Q: The target is a thioredoxin domain-containing protein from an Acidobacteriota bacterium: MRTFALFAAFCLSAGSSAAAKLVEIREPARIVDAFAPAASLRVVNVWATWCVPCVEEMSDLRAIGDIFGTQVSIVGVSLDDMIPADRAATRQKVAAFLDQKRISYSNLYYSGKSDALADALRFNGEIPITIIYDRRGRELWRRQGKIDRQKTIAEIKKLLRRNP

The starting binder is a nanobody, numbered sequentially along its chain: QVQLVESGGGLVQAGGSLRLSCAASGRDVDIPVMGWFRQAPGKEREFVAVVYVHLDDTDYAHSVKGRFTISRDNAKNTVYLQMNSLKPEDTAVYYCAVLAPEVGGRPRIYWGQGTQVTVSS

Folding the sequences together gives this model.
Amino acid sequence: MRTFALFAAFCLSAGSSAAAKLVEIREPARIVDAFAPAASLRVVNVWATWCVPCVEEMSDLRAIGDIFGTQVSIVGVSLDDMIPADRAATRQKVAAFLDQKRISYSNLYYSGKSDALADALRFNGEIPITIIYDRRGRELWRRQGKIDRQKTIAEIKKLLRRNP
Amino acid sequence: QVQLVESGGGLVQAGGSLRLSCAASGRDVDIPVMGWFRQAPGKEREFVAVVYVHLDDTDYAHSVKGRFTISRDNAKNTVYLQMNSLKPEDTAVYYCAVLAPEVGGRPRIYWGQGTQVTVSS
């Protein structure tokens, strides 16, 4: 007699939360290390827990990640370090926030200079901002301010056709 | 521009209490984070307390937990620091700080001028 496979539930419970995957970086150049290498498109989203429009669009980014799966690699870059509080406590608070929002895509805690990030990504420092690159790092599209879910899905479908 | 006006500092005996206030004014902008910092003579400025407005959450330096309480007026852009059981080592210039967007939308920290708190033994 074969026993029932009772092991499937244990595999799911062993999964890590977004809190366990919140990596600190000090240099914008380290963002590239967080992308899934097989993805055709790389998405950077700069945000913070104190940024209301950033938080409002998180469900849309989560839905985009779910729709496109491994074709699209999303990396969030948190600016919560801008507040000169306890860095370790703030990083833990961001990780808990991502877990509460059920964010499964990669996130980075940026502890470098905010103007260095703005320079590297060529934006004015205003968040949220979402930028889409091909796998070689060529910028394909950007949105300053909140994304629109349906318009962004349509744009990603177009970009995927042109960047298999 | 965001302007910060602090008040409530002064001289107090050890074991006493003070309440600091900080009113933010100027542009009608969302202020998601408000906090208090302090600098004693010959020391670096240090974190004291912060409130995260949209998270409805607070945090404190270990040296002040249980003695200090940060709060805000929901109808105003005003943050308070209630300081109880004061000790001589709490003597410092206390600074209010807020995070707000500057013109053009970039997040920036604005600092007050500071208010002196002196705790005599």
């Amino acid at each position: 007699m074969r026993t029932f496979a009772l092991f499937a539930a244990f595999c799911l419970s062993a999964g890590s939360s977004a809190a366990a995957k919140l990596v600190e970086i000090r240099e914008p150049a380290r963002i590239v290390d967080a992308f899934a290498p097989a993805a055709s498109l790389r998405v950077v989203n700069v945000w913070a827990t104190w940024c209301v429009p950033c938080v409002e669009e998180m469900s849309d980014l989560r839905a985009i990640g779910d729709i496109f799966g491994t074709q699209v690699s999303i990396v969030g870059v948190s600016l919560d370090d801008m507040i000169p509080a306890d860095r370790a406590a703030t990083r833990q608070k961001v990780a808990a926030f991502l877990d509460q929002k059920r964010i499964s895509y990669s996130n980075l805690y940026y502890s470098g200079k905010s103007d260095a990030l703005a320079d590297a990504l060529r934006f004015n420092g205003e968040i949220p901002i979402t930028i889409i690159y091909d796998r070689r790092g060529r910028e394909l599209w950007r949105r300053q301010g909140k994304i629109d879910r349906q318009k962004t899905i349509a744009e990603i479908k177009k970009l995927l056709r042109r960047n298999p | 521009q965001v302007q910060l006006v602090e008040s409530g500092g002064g001289l107090v005996q050890a074991g006493g209490s003070l309440r600091l206030s900080c009113a933010a004014s100027g542009r009608d902008v969302d202020i998601p984070v408000m906090g208090w910092f302090r600098q004693a003579p010959g020391k670096e400025r240090e974190f004291v307390a912060v409130v995260y407005v949209h998270l409805d959450d607070t945090d404190y330096a270990h040296s002040v937990k249980g003695r200090f309480t940060i709060s805000r007026d929901n109808a105003k852009n005003t943050v308070y620091l209630q300081m109880n059981s004061l000790k001589p080592e709490d003597t410092a210039v206390y600074y209010c700080a807020v995070l707000a967007p500057e013109v053009g939308g970039r997040p920036r920290i604005y600092w007050g001028q500071g208010t002196q708190v002196t705790v005599s033994s």

Where do they meet?

A: The site is mostly loops, including target W50, M82 to A85, N124 and G125, flanked by helical V52, K93 and F97. All three CDRs and part of the nanobody's framework touch it. The structures and effects discussed here are model-based predictions, untested by experiment. Each candidate is compared with the parent sequence, the best design up to that point.

Q: Binder P101, in CDR3, has no steady target contact. After P101K, does the binder bind more or less avidly?

A: Apparently neither; predicted binding looks unchanged. The lysine grazes target I127, while binder L55 loses contact with target F97. Neither shift seems to matter much, and the proline stays.

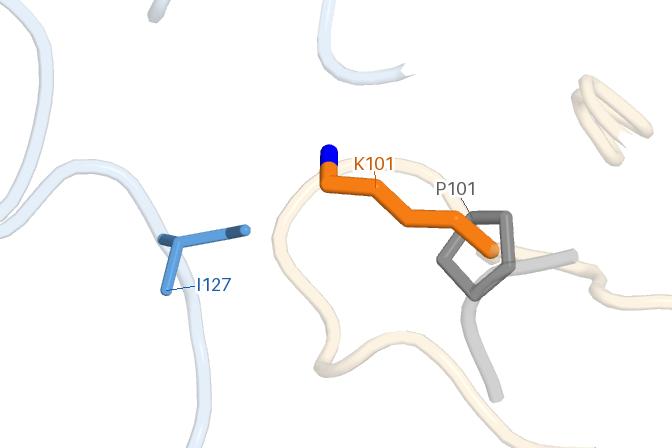
P101K beside target I127, with the old side chain gray, the new one orange and target residues blue. Only one of the repeated predictions is pictured each time, with dashes for its possible hydrogen bonds; only those that persist from model to model count as bonds in the text.

Q: Binder P107, also in CDR3, rests against target W50 and M82. Is P107N likely to gain or lose affinity?

A: It is predicted to lose a great deal. Asparagine keeps W50 but loses M82. A polar amide probably suits these nonpolar neighbors poorly, and the loop gives up proline's rigidity.

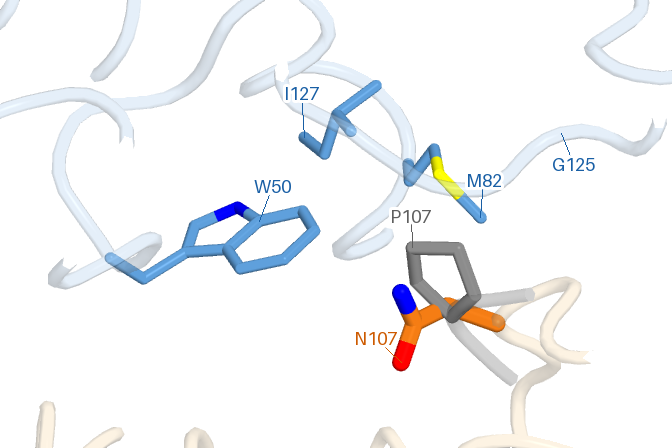
P107N with target W50, M82, G125 and I127.

Q: In CDR3, binder R106 hydrogen-bonds to the backbone of target N124 and lies against G125. Would R106I hurt how the binder sticks?

A: Yes, it's predicted to hurt badly. No reliable binding arrangement emerges, so the new contacts are unknown. Isoleucine may lack the reach and polar tip this loop calls for.

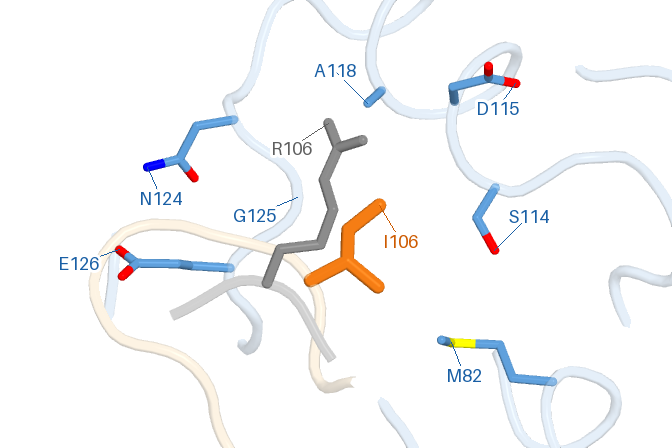
R106I with target residues including N124, G125 and E126.

Q: Does P107E, replacing the proline against target W50 and M82, make binding more or less avid?

A: Less avid, the prediction suggests. Glutamate touches both residues, so the cost may come from placing a charge on a nonpolar patch or from loosening the loop.

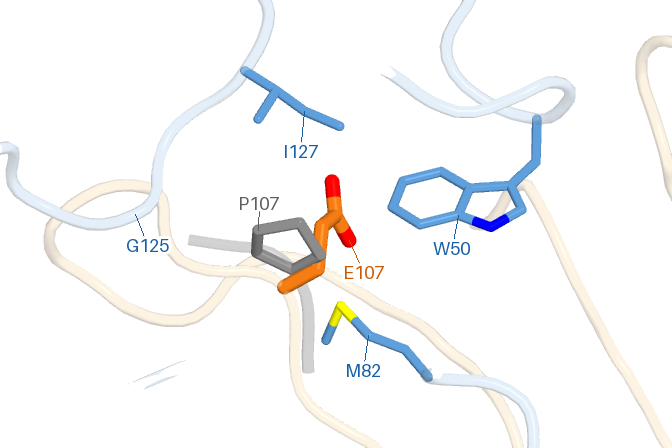
P107E with target W50, M82, G125 and I127.

Q: Binder P32, in CDR1, sits against target W50. Assess whether P32D is likely to gain or lose affinity.

A: It is expected to gain, and P32D enters the parent sequence. Aspartate touches the same tryptophan, so the contacts offer no explanation. Removing proline's backbone constraint may let CDR1 settle more comfortably.

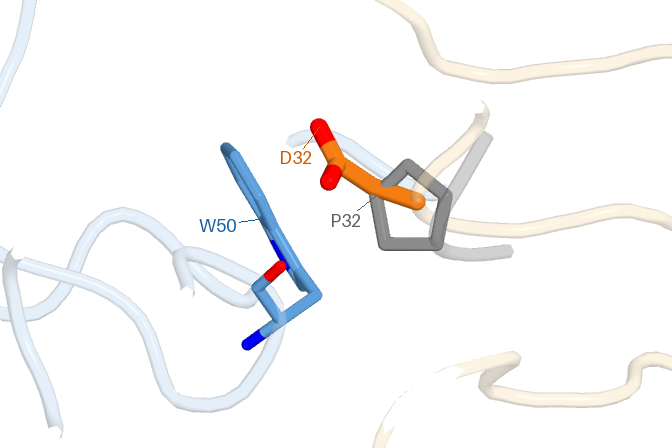
P32D beside target W50.

Q: With D32 in place, binder P101 still has no steady target contact. Would P101K hurt here?

A: Yes, the predicted loss is large. Lysine finds no lasting contact either, which leaves the drop unexplained. An edit that looks neutral in one background need not be neutral in another.

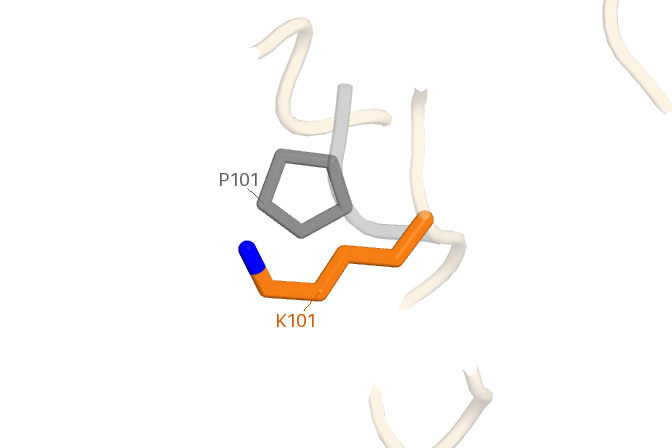
P101K, with no target residue close enough to be drawn.

Q: Binder G104, in CDR3, only brushes target N124 and E126. After G104T, is binding more or less avid?

A: More avid, according to the prediction, so T104 joins D32 in the parent sequence. Threonine brushes the same residues just as lightly. Its small, branched side chain might steady a loop that glycine leaves flexible.

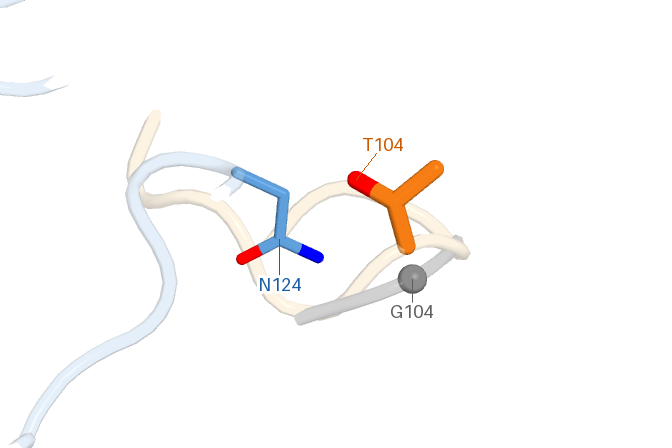
G104T beside target N124.

Q: Is P107H, at the binder's contact with target W50 and M82, likely to gain or lose affinity?

A: The model predicts a heavy loss, although histidine touches both. Its larger, polar ring probably cannot reproduce the compact fit or backbone shape that proline provides.

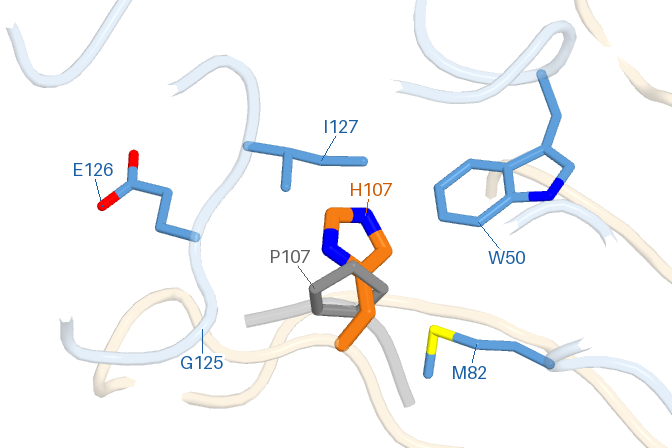
P107H with target W50, M82 and the G125 to I127 stretch.

Q: Binder D32 lies against target W50. Would D32V hurt binding?

A: No, no real effect is predicted, and D32 stays. Valine keeps the W50 contact. That suggests aspartate's advantage has more to do with replacing proline than with its charge.

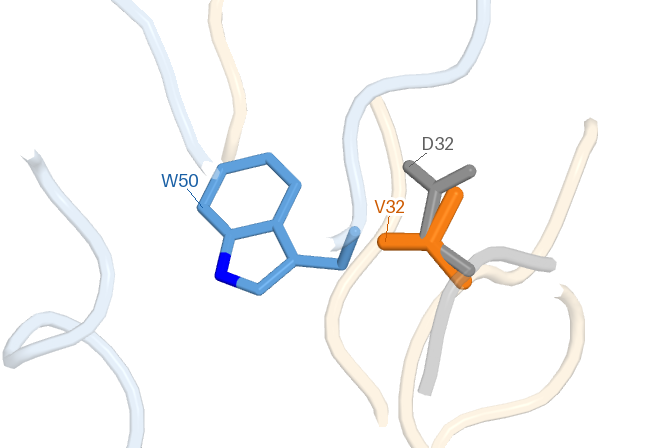
D32V beside target W50.

Q: In the current parent sequence, binder R106 rests on target G125. After R106V, is binding more or less avid?

A: Much less avid, as modelled. Valine only skims N124 and G125, and is probably too short to stand in for arginine. Binder Y52 picks up target I83 and binder I109 picks up target P84, but these additions apparently don't compensate.

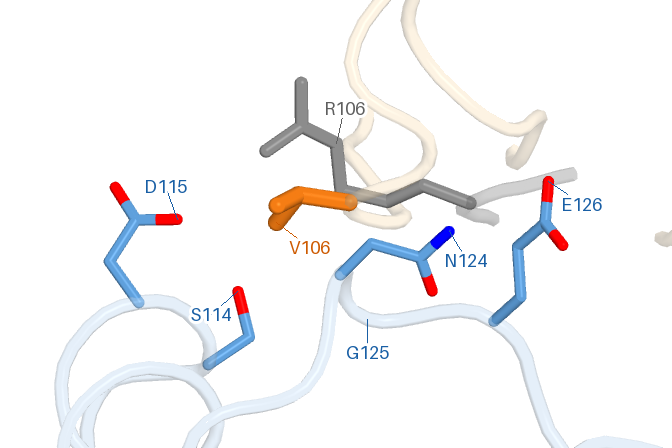
R106V with target S114, D115, N124, G125 and E126.

Q: Assess R106G, which removes the side chain lying on target G125. Does affinity rise or fall?

A: It is expected to fall sharply, and the model cannot place the binder with confidence. Glycine offers nothing to replace arginine's contact and may also make CDR3 floppier.

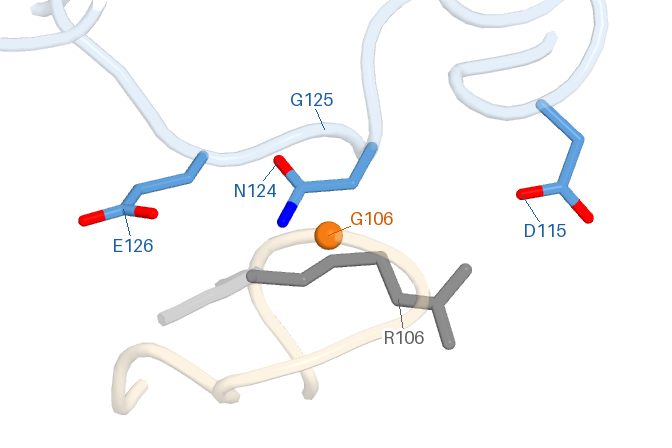
R106G laid onto the earlier design's pose, with target D115, N124, G125 and E126.

Q: Binder T104 lightly touches target N124 and E126. Would T104R hurt binding?

A: Yes, it's predicted to hurt. Arginine makes the same glancing contacts and forms no salt bridge with E126. A long, flexible side chain may simply steady the loop less well than threonine.

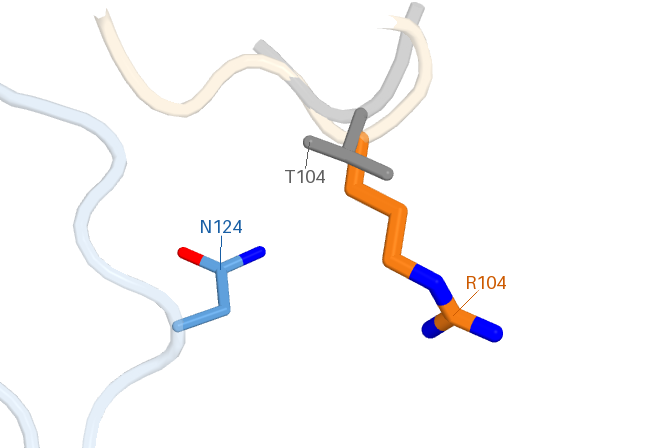
T104R beside target N124.

Q: Binder L99, in CDR3, now leans on target W50. After L99I, is binding more or less avid?

A: Far less avid, the prediction indicates. Yet isoleucine touches W50, M82 and I83, and binder P107 gains target I127, so touching more residues need not mean a better fit. Branching close to the backbone may strain the base of CDR3.

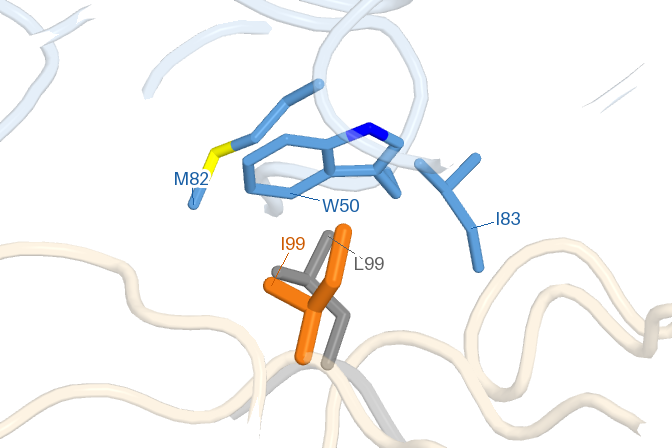
L99I with target W50, M82 and I83.

Q: Is R106F, replacing the arginine against target G125, likely to gain or lose affinity?

A: A steep loss is predicted, with no dependable pose to examine. Since a large aromatic fares poorly alongside the smaller replacements, bulk alone seems insufficient. Arginine's flexible reach and charged tip are probably what suit this spot.

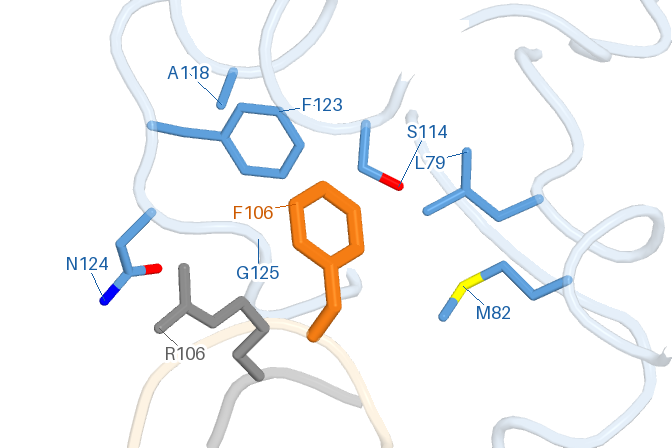
R106F with target residues including M82, F123, N124 and G125.

Q: Binder D59, in CDR2, makes only faint contact with target A89 and K93. Would D59Q hurt binding?

A: No, it should help, according to the model, and it is carried forward. Glutamine hydrogen-bonds to target T90 and the backbone of D86, while binder F47 gains contact with D86. The longer, neutral amide can donate hydrogen bonds, which probably suits this spot better than a short acid near target D86.

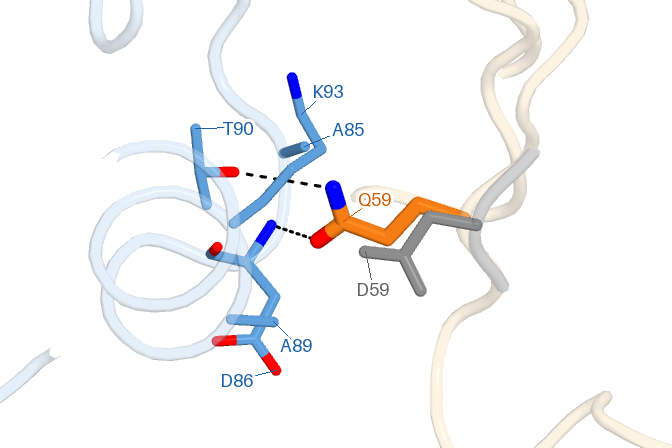
D59Q with target A85, D86, A89, T90 and K93.

Q: Which design comes out best overall?

A: The one carrying P32D+D59Q+G104T. Its predicted binding is far better than the starting nanobody's, and its interface is modelled with confidence.

Its sequence is: QVQLVESGGGLVQAGGSLRLSCAASGRDVDIDVMGWFRQAPGKEREFVAVVYVHLDDTQYAHSVKGRFTISRDNAKNTVYLQMNSLKPEDTAVYYCAVLAPEVTGRPRIYWGQGTQVTVSS

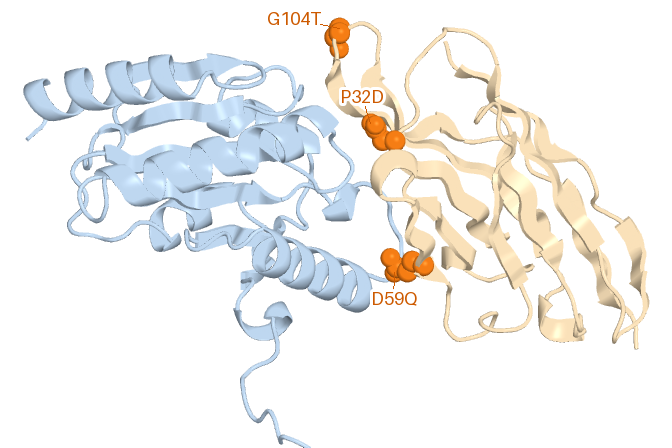
The final complex, with the target pale blue, the binder pale orange and the side chains that differ from the start shown as orange spheres.

Q: What does this target want from a binder?

A: The predictions favor a close, largely nonpolar fit around target W50, made by binder D32, V33, Y52, L99 and P107. Binder V33 and framework F37 and F47 cover target I83 to D86, while H54 and L55 meet target V52 and T49. Of these, only positions 32, 99 and 107 are probed by edits.

In CDR3, they favor leucine at 99, arginine at 106 against target G125, and proline at 107 against target W50 and M82. Around that core, they prefer threonine at 104 and glutamine at 59 to hydrogen-bond with target D86 and T90. Position 32 does better with aspartate than with proline, and valine serves about as well.

They argue against polar or charged replacements at 107, nonpolar residues or glycine at 106, isoleucine at 99, arginine at 104, and lysine at 101 once D32 is present.